Reading substitutions in a minibinder against Hfq

The target is Hfq, an RNA chaperone from Paenibacillus. Its site spans a helical patch, exposed strands and neighboring loops.

Target sequence: MVRIKVQEHFLNQLVSEKMMVTLITKNGVRMQGTITCFDTYSILLQTDLKSNLINKAAISTIVPSKRVSLSNHNDRGNTTN

Starting binder, 85 residues: SIMRIRIEIYEEDAYEPAATVRAEAASRKEAFRLARQAARDWLANNDPDENSFLLLKEESEDEDELLAMGNLEHDDDAFLDALEQ

Here is the predicted structure of the unmutated complex.
């Protein structure tokens, strides 16, 4: 039981799974890429061949592009059809 | 088809949601709209800390899927416009 903010736990999962996400900023800019790392204030989003440092305060929503197994009680082999 | 969704709102340092809302949505756009509505309803009676957030999940018999994670306080118009792109 590590006391960790749930947001950081989820972000770690997205990083470890190399999940392609759509990141939407509060002013409506849509970006697609993978989250490669993050710290308290920022997320690094790798798009195509460019890394984008994005302030967490500027983020509205992060939308995974594929099925994301959230809680480790998932059934392996689940696919999006 | 109908999506069965679960909207979970988390406060800072929480291991479990502060609120959970279940609903049915006819589309992803509807699911996202309902998630924003759930956030606004929660904020009407609660003060978020700066790390509060929302998880939008789709429930299925195989496993839950994460549809989105979002900030509780943001501009709904910009968010919805971006999703329709």
């Amino acid at each position: 039981m590590v006391r960790i903010k749930v947001q950081e736990h989820f972000l770690n999962q997205l990083v470890s799974e190399k999940m392609m996400v759509t990141l939407i900023t509060k002013n409506g800019v849509r970006m697609q890429g993978t989250i490669t790392c993050f710290d308290t204030y920022s997320i690094l989003l790798q798009t195509d061949l460019k890394s984008n440092l994005i302030n967490k305060a500027a983020i509205s929503t992060i939308v995974p592009s594929k099925r994301v197994s959230l809680s480790n009680h998932n059934d392996r082999g689940n696919t999006t059809n | 088809s109908i999506m069965r969704i679960r909207i979970e709102i988390y406060e800072e340092d929480a291991y479990e949601p502060a609120a959970t809302v279940r609903a049915e949505a006819a589309s992803r756009k509807e699911a996202f709209r309902l998630a924003r509505q759930a956030a606004r309803d929660w904020l009407a009676n609660n003060d978020p800390d700066e790390n509060s957030f929302l998880l939008l999940k789709e429930e299925s018999e195989d496993e839950d899927e994460l549809l989105a994670m979002g900030n509780l306080e943001h501009d709904d118009d910009a968010f919805l416009d971006a999703l329709e792109q």

All structures and binding changes here are computed by modelling each variant's interface, not measured. Each step alters the incumbent, the best design so far. Substitutions are always in the binder, and the residues they contact are the target's.

Step 1. Are E63S, D64E and L67N likely to hurt binding? Loop residues Glu63 and Asp64 graze Ser69 and Val68/Leu70 respectively; strand residue Leu67 brushes Val63 and Pro64.

Prediction: Yes, they likely hurt. Asn67 hydrogen-bonds to Val68's backbone, but the binder shifts, losing packing on Val63 through its Phe32 and on Leu70 and Ile24. These losses may outweigh its new contacts.

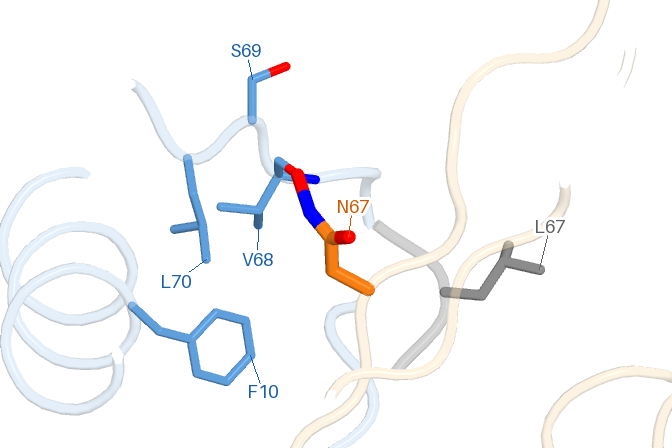
L67N beside target Phe10, Val68, Ser69 and Leu70, with the old side chain gray, the new orange and the target blue. Throughout, dashed lines are the polar contacts of just the one model drawn; some don't hold up in repeat predictions, and the text doesn't count them.

Step 2. Does G70A make the binder less sticky? Strand residue Gly70 only skims Ser60 and Thr61.

Prediction: No, it becomes stickier, and Ala70 is kept. The methyl group packs on Thr61, and in the shifted pose binder Glu58 forms a salt bridge with Arg67. Alanine may also steady the strand.

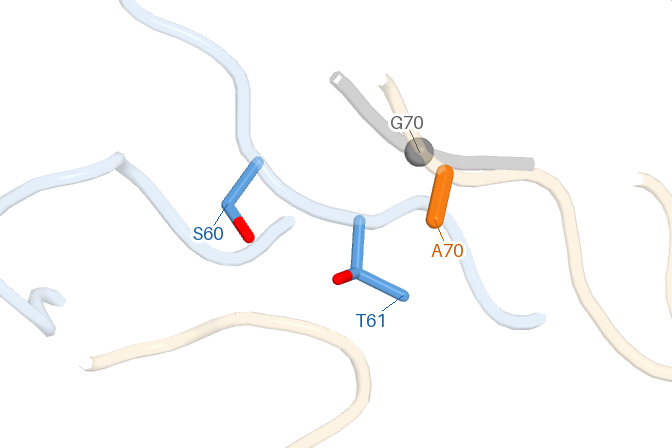
G70A beside target Ser60 and Thr61.

Step 3. Is D76V an improvement or a regression? Asp76, in the second helix, lightly touches Lys26.

Prediction: A regression. Val76 makes no lasting contact, and removing a negative charge near lysine may cost some attraction.

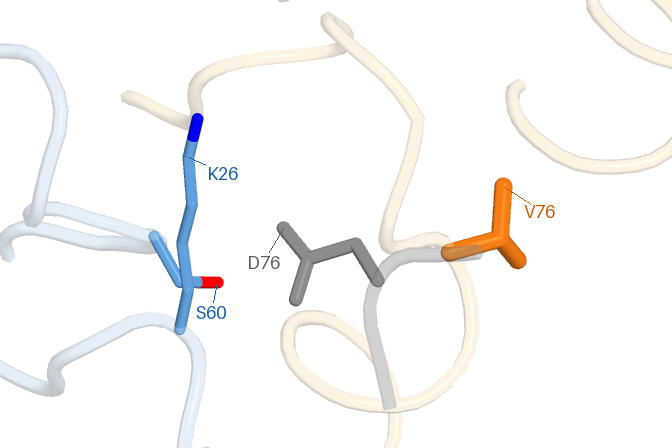
D76V beside target Lys26 and Ser60.

Step 4. Would Y15I, L66V and H74A weaken the interaction? Loop residue Tyr15 rests on Lys5, strand residue Leu66 on Phe10 and Leu70, and loop residue His74 has no stable partner.

Prediction: No, they should help, and all carry forward. Ile15 packs on Arg3, Ala74 grazes Ser60 and Thr61, and Val66 retains leucine's packing and backbone bond to Val68. The pose shifts, adding a backbone hydrogen bond from binder Ala14 to Val6. Valine's strand preference may contribute, but no substitution is isolated.

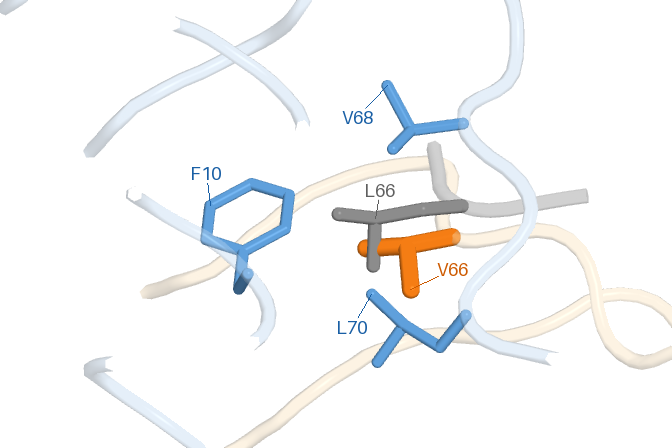
L66V beside target Phe10, Val68 and Leu70.

Step 5. With R28H, F53Y and N71G, is the binder less sticky? Helix residue Arg28 brushes Val63. In the strands, Phe53 lies against Val6 and Gln7, and Asn71 against Lys26 and Ser60.

Prediction: Yes, less sticky. His28 grazes Arg67, Tyr53 hydrogen-bonds to Gln7's backbone but leaves Val6, and Gly71 keeps only its backbone bond to Ser60. Reduced packing and the loss of binder Ala14's bond are plausible causes.

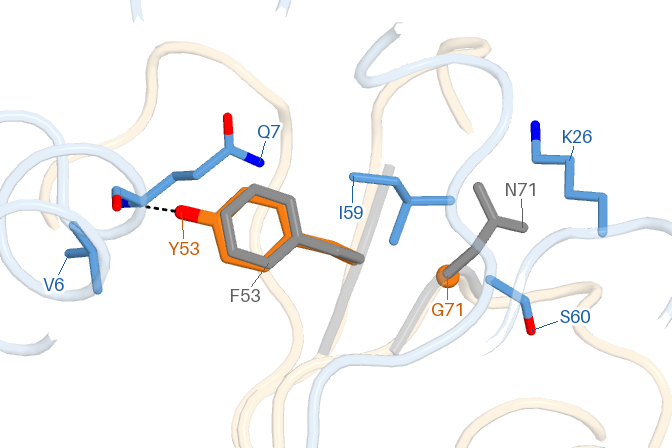
F53Y and N71G beside target Val6, Gln7, Lys26, Ile59 and Ser60.

Step 6. Do M3E, Y10R and M69F improve on the incumbent or fall behind? In the first strand, Met3 skims Arg67 and Tyr10 covers Val6; strand residue Met69 contacts Gln7, Phe10 and Ile62.

Prediction: A large regression, despite a salt bridge from Glu3 to Arg67. Arg10 still meets Val6, but Phe69 loses side-chain packing on Ile62, and binder Ala14's bond breaks. Placing a charge against nonpolar Val6 may also be costly.

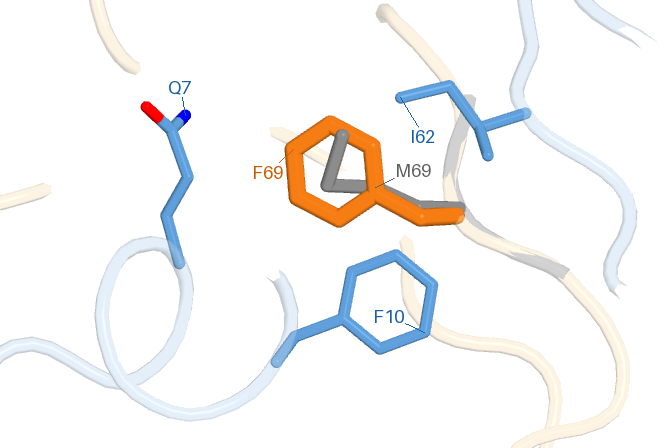
M69F beside target Gln7, Phe10 and Ile62.

Step 7. Are N51W, A68M and A70E likely to harm binding? Loop residue Asn51 grazes Lys26 and Ala57; along the strand, Ala68 skims Ile62 through Pro64 and Ala70 sits on Thr61.

Prediction: Yes, probably severely. Trp51 reaches Ala57, Met68 meets Val63 and Glu70 stays on Thr61, but binder Phe32 and Phe79 lose Val63 and Thr61. The longer side chains may crowd them out.

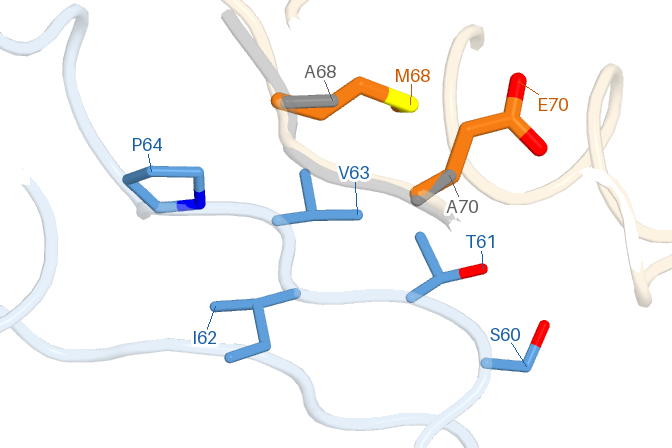
A68M and A70E beside target Ser60 through Pro64.

Step 8. Do D64P and D81E reduce stickiness? Loop residue Asp64 lightly touches Val68 through Leu70, and helix residue Asp81 brushes Arg30.

Prediction: No, the binder becomes stickier, and both stay. Pro64 remains peripheral and Glu81 has no steady partner, so contacts do not explain the gain. Proline might stiffen the loop.

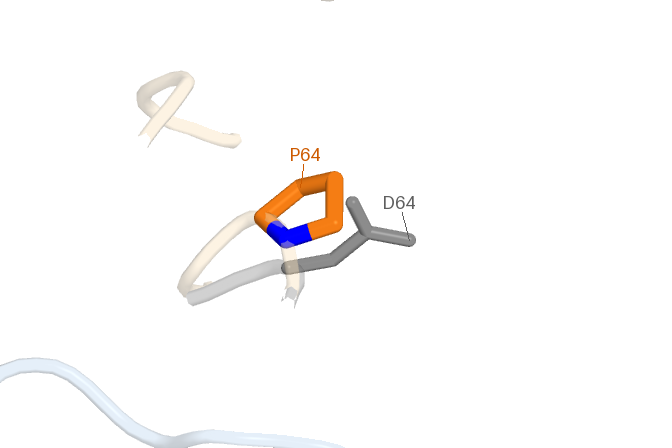
D64P, with no target residue near enough to draw.

Step 9. Are E12P, I15Y and M69W an advance or a setback? In the loop, Glu12 has no steady partner and Ile15 touches Arg3; Met69 lies against Gln7, Phe10 and Ile62.

Prediction: An advance, giving a new incumbent. Pro12 grazes Gln7, the restored Tyr15 spans Arg3, Ile4 and Lys5, and Trp69 covers Phe10, Ile59, Thr61 and Ile62. Binder Gln85 also hydrogen-bonds to Gln32. Broader aromatic packing probably helps, though the credit cannot be divided.

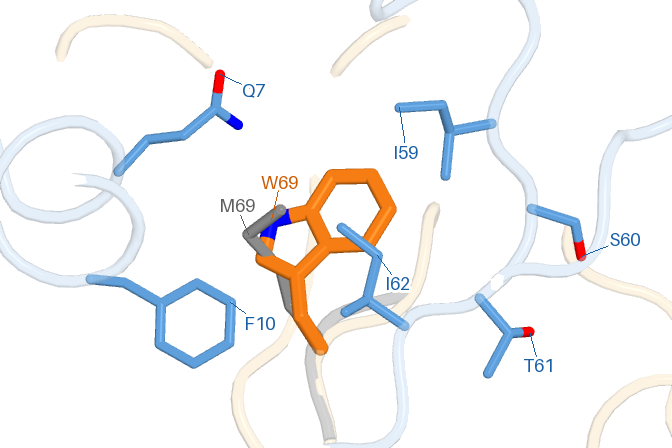
M69W beside target Gln7, Phe10 and Ile59 through Ile62.

Step 10. Would F53H and A74N hurt the interaction? Phe53 rests on Val6 and Gln7, and Ala74 on Ser60.

Prediction: Yes, likely by a wide margin. Asn74 hydrogen-bonds to Ser60's side chain and backbone, but His53 only brushes Gln7. The new bonds seemingly cannot repay lost nonpolar packing, and may carry their own cost in displaced water.

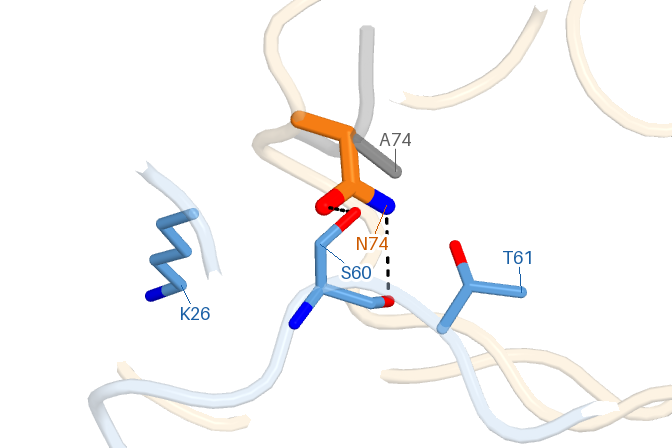
A74N beside target Lys26, Ser60 and Thr61.

Step 11. Does F53N alone, replacing the ring against Val6 and Gln7, make the binder less sticky?

Prediction: Yes, less sticky. Asn53 has no stable contact, and binder Gln85 loses its hydrogen bond. Tyrosine, histidine and asparagine all give up Val6, suggesting that this position needs a nonpolar ring.

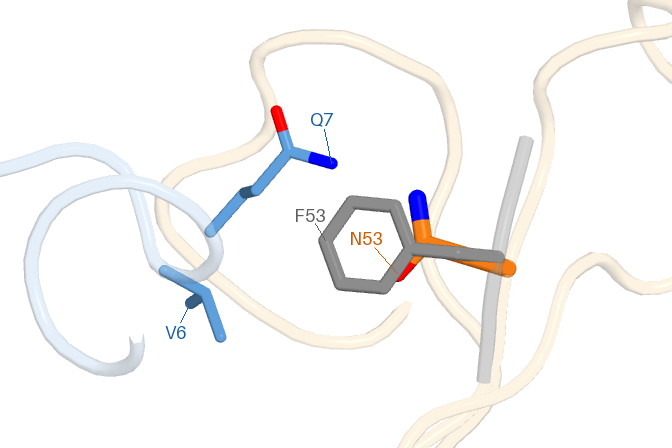
F53N beside target Val6 and Gln7.

Step 12. Do Y15P, W69V and N71H amount to an improvement or a regression? Tyr15 spans Arg3 through Lys5, Trp69 covers Phe10, Ile59, Thr61 and Ile62, and Asn71 touches Lys26.

Prediction: A large regression. His71 adds packing on Ser60, but Pro15 packs only on Arg3 and Val69 only on Phe10, and binder Ala14's bond disappears. Shrinking both aromatics probably leaves too much surface uncovered.

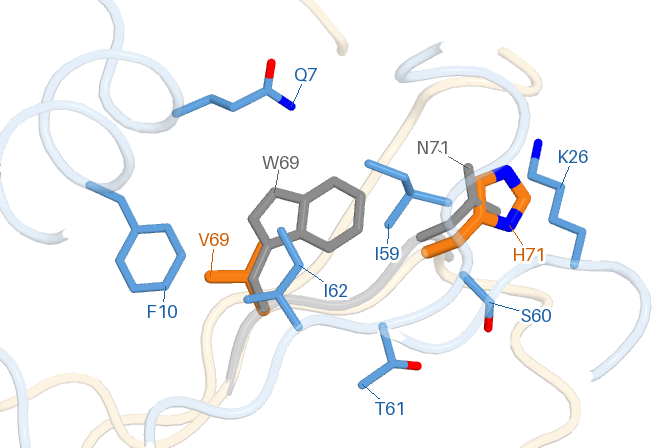
W69V and N71H beside target Gln7, Phe10, Lys26 and Ile59 through Ile62.

Step 13. Are the strand substitutions E58N, E65D and V66L likely to impair binding? Glu58 pairs with Arg67, Glu65 lies against that arginine, and Val66 contacts Phe10 and Leu70.

Prediction: Yes, they likely do. Asn58 loses the salt bridge, although Asp65 forms another and Leu66 adds packing on Val68. Binder Leu67 also leaves Arg67. The replacement bridge may be a poorer fit, but the contacts give no clear cause.

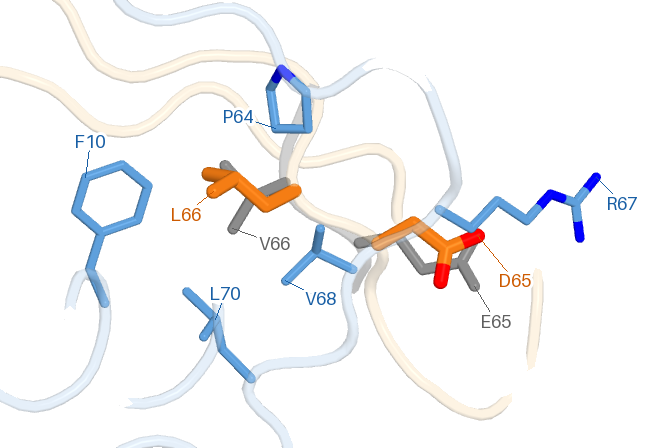
V66L and E65D beside target Phe10, Pro64, Arg67, Val68 and Leu70.

Step 14. With A14K, Y15R and Q85E, does stickiness fall? Ala14 bonds to Val6's backbone, Tyr15 covers Arg3 through Lys5, and terminal Gln85 contacts Arg30 and Gln32.

Prediction: Yes, it falls. Lys14 keeps the backbone bond, and Glu85 trades the Gln32 bond for a salt bridge with Arg30. Arg15 leaves Lys5 and sits near Arg3, so charge repulsion is a likely contributor.

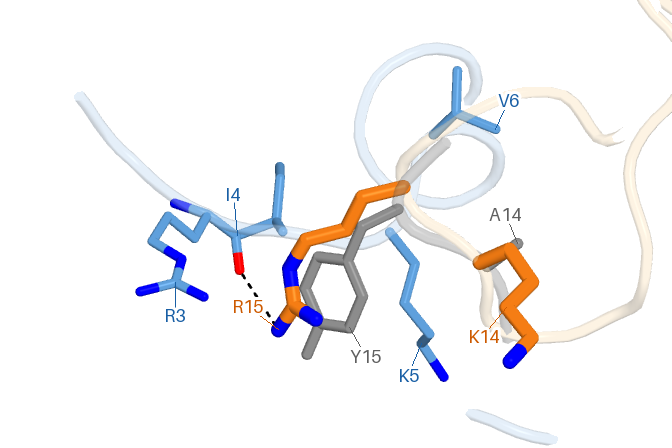
Y15R and A14K beside target Arg3 through Val6.

Step 15. Do W69R and A82R improve the design or set it back? Trp69 lies on Phe10, Ile59, Thr61 and Ile62, and helix residue Ala82 on Ile24 and Val63.

Prediction: A large setback, with no reliable binding arrangement from which to read contacts. Both substitutions put charge against largely nonpolar surfaces, which is probably unfavorable.

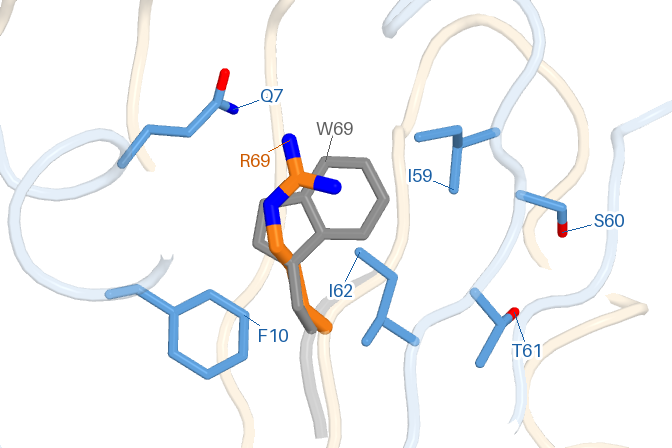
W69R laid onto the incumbent's pose, beside target Gln7, Phe10 and Ile59 through Ile62.

Step 16. Would A70I hurt the interaction? Ala70 now only grazes Ser60 and Thr61.

Prediction: No, binding probably stays about the same, and alanine remains. Ile70 touches those residues just as lightly, so its extra bulk apparently adds little.

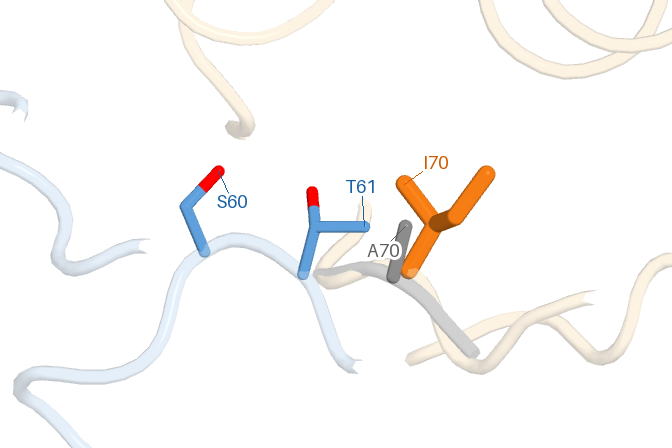
A70I beside target Ser60 and Thr61.

The best design comes from step 9 and is predicted to bind far better than the start, with a confidently modelled interface. It carries E12P, D64P, L66V, M69W, G70A, H74A and D81E.

Final binder: SIMRIRIEIYEPDAYEPAATVRAEAASRKEAFRLARQAARDWLANNDPDENSFLLLKEESEDEPEVLAWANLEADDDAFLEALEQ

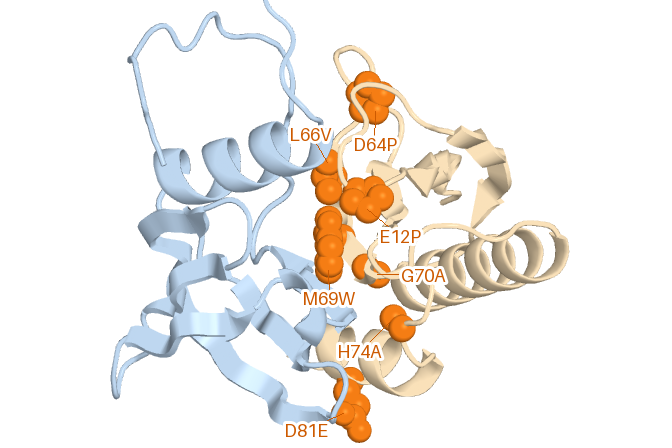
The final complex, target pale blue and binder pale orange, with side chains that differ from the start as orange spheres.

Against Hfq, the predictions favor a binder strand whose positions 66, 69 and 71 form backbone hydrogen bonds with target Val68, Ile62 and Ser60. Nonpolar packing surrounds it: binder Trp69 and Val66 on target Phe10 and its neighbors, Phe53 and Tyr10 on Val6, and Phe32, Phe79 and Ala82 across Val63, Thr61 and Ile24. Alanine suffices at binder positions 70 and 74. At the edges, the favored design lays Tyr15 along target Arg3 through Lys5 and keeps acidic Asp13, Glu58 and Asp76 near target Lys5, Arg67 and Lys26.

The predictions disfavor small polar residues at binder position 53 and, on the evidence of combined substitutions, positive charge at 15, 69 or 82 and trading nonpolar packing for an extra hydrogen bond or salt bridge.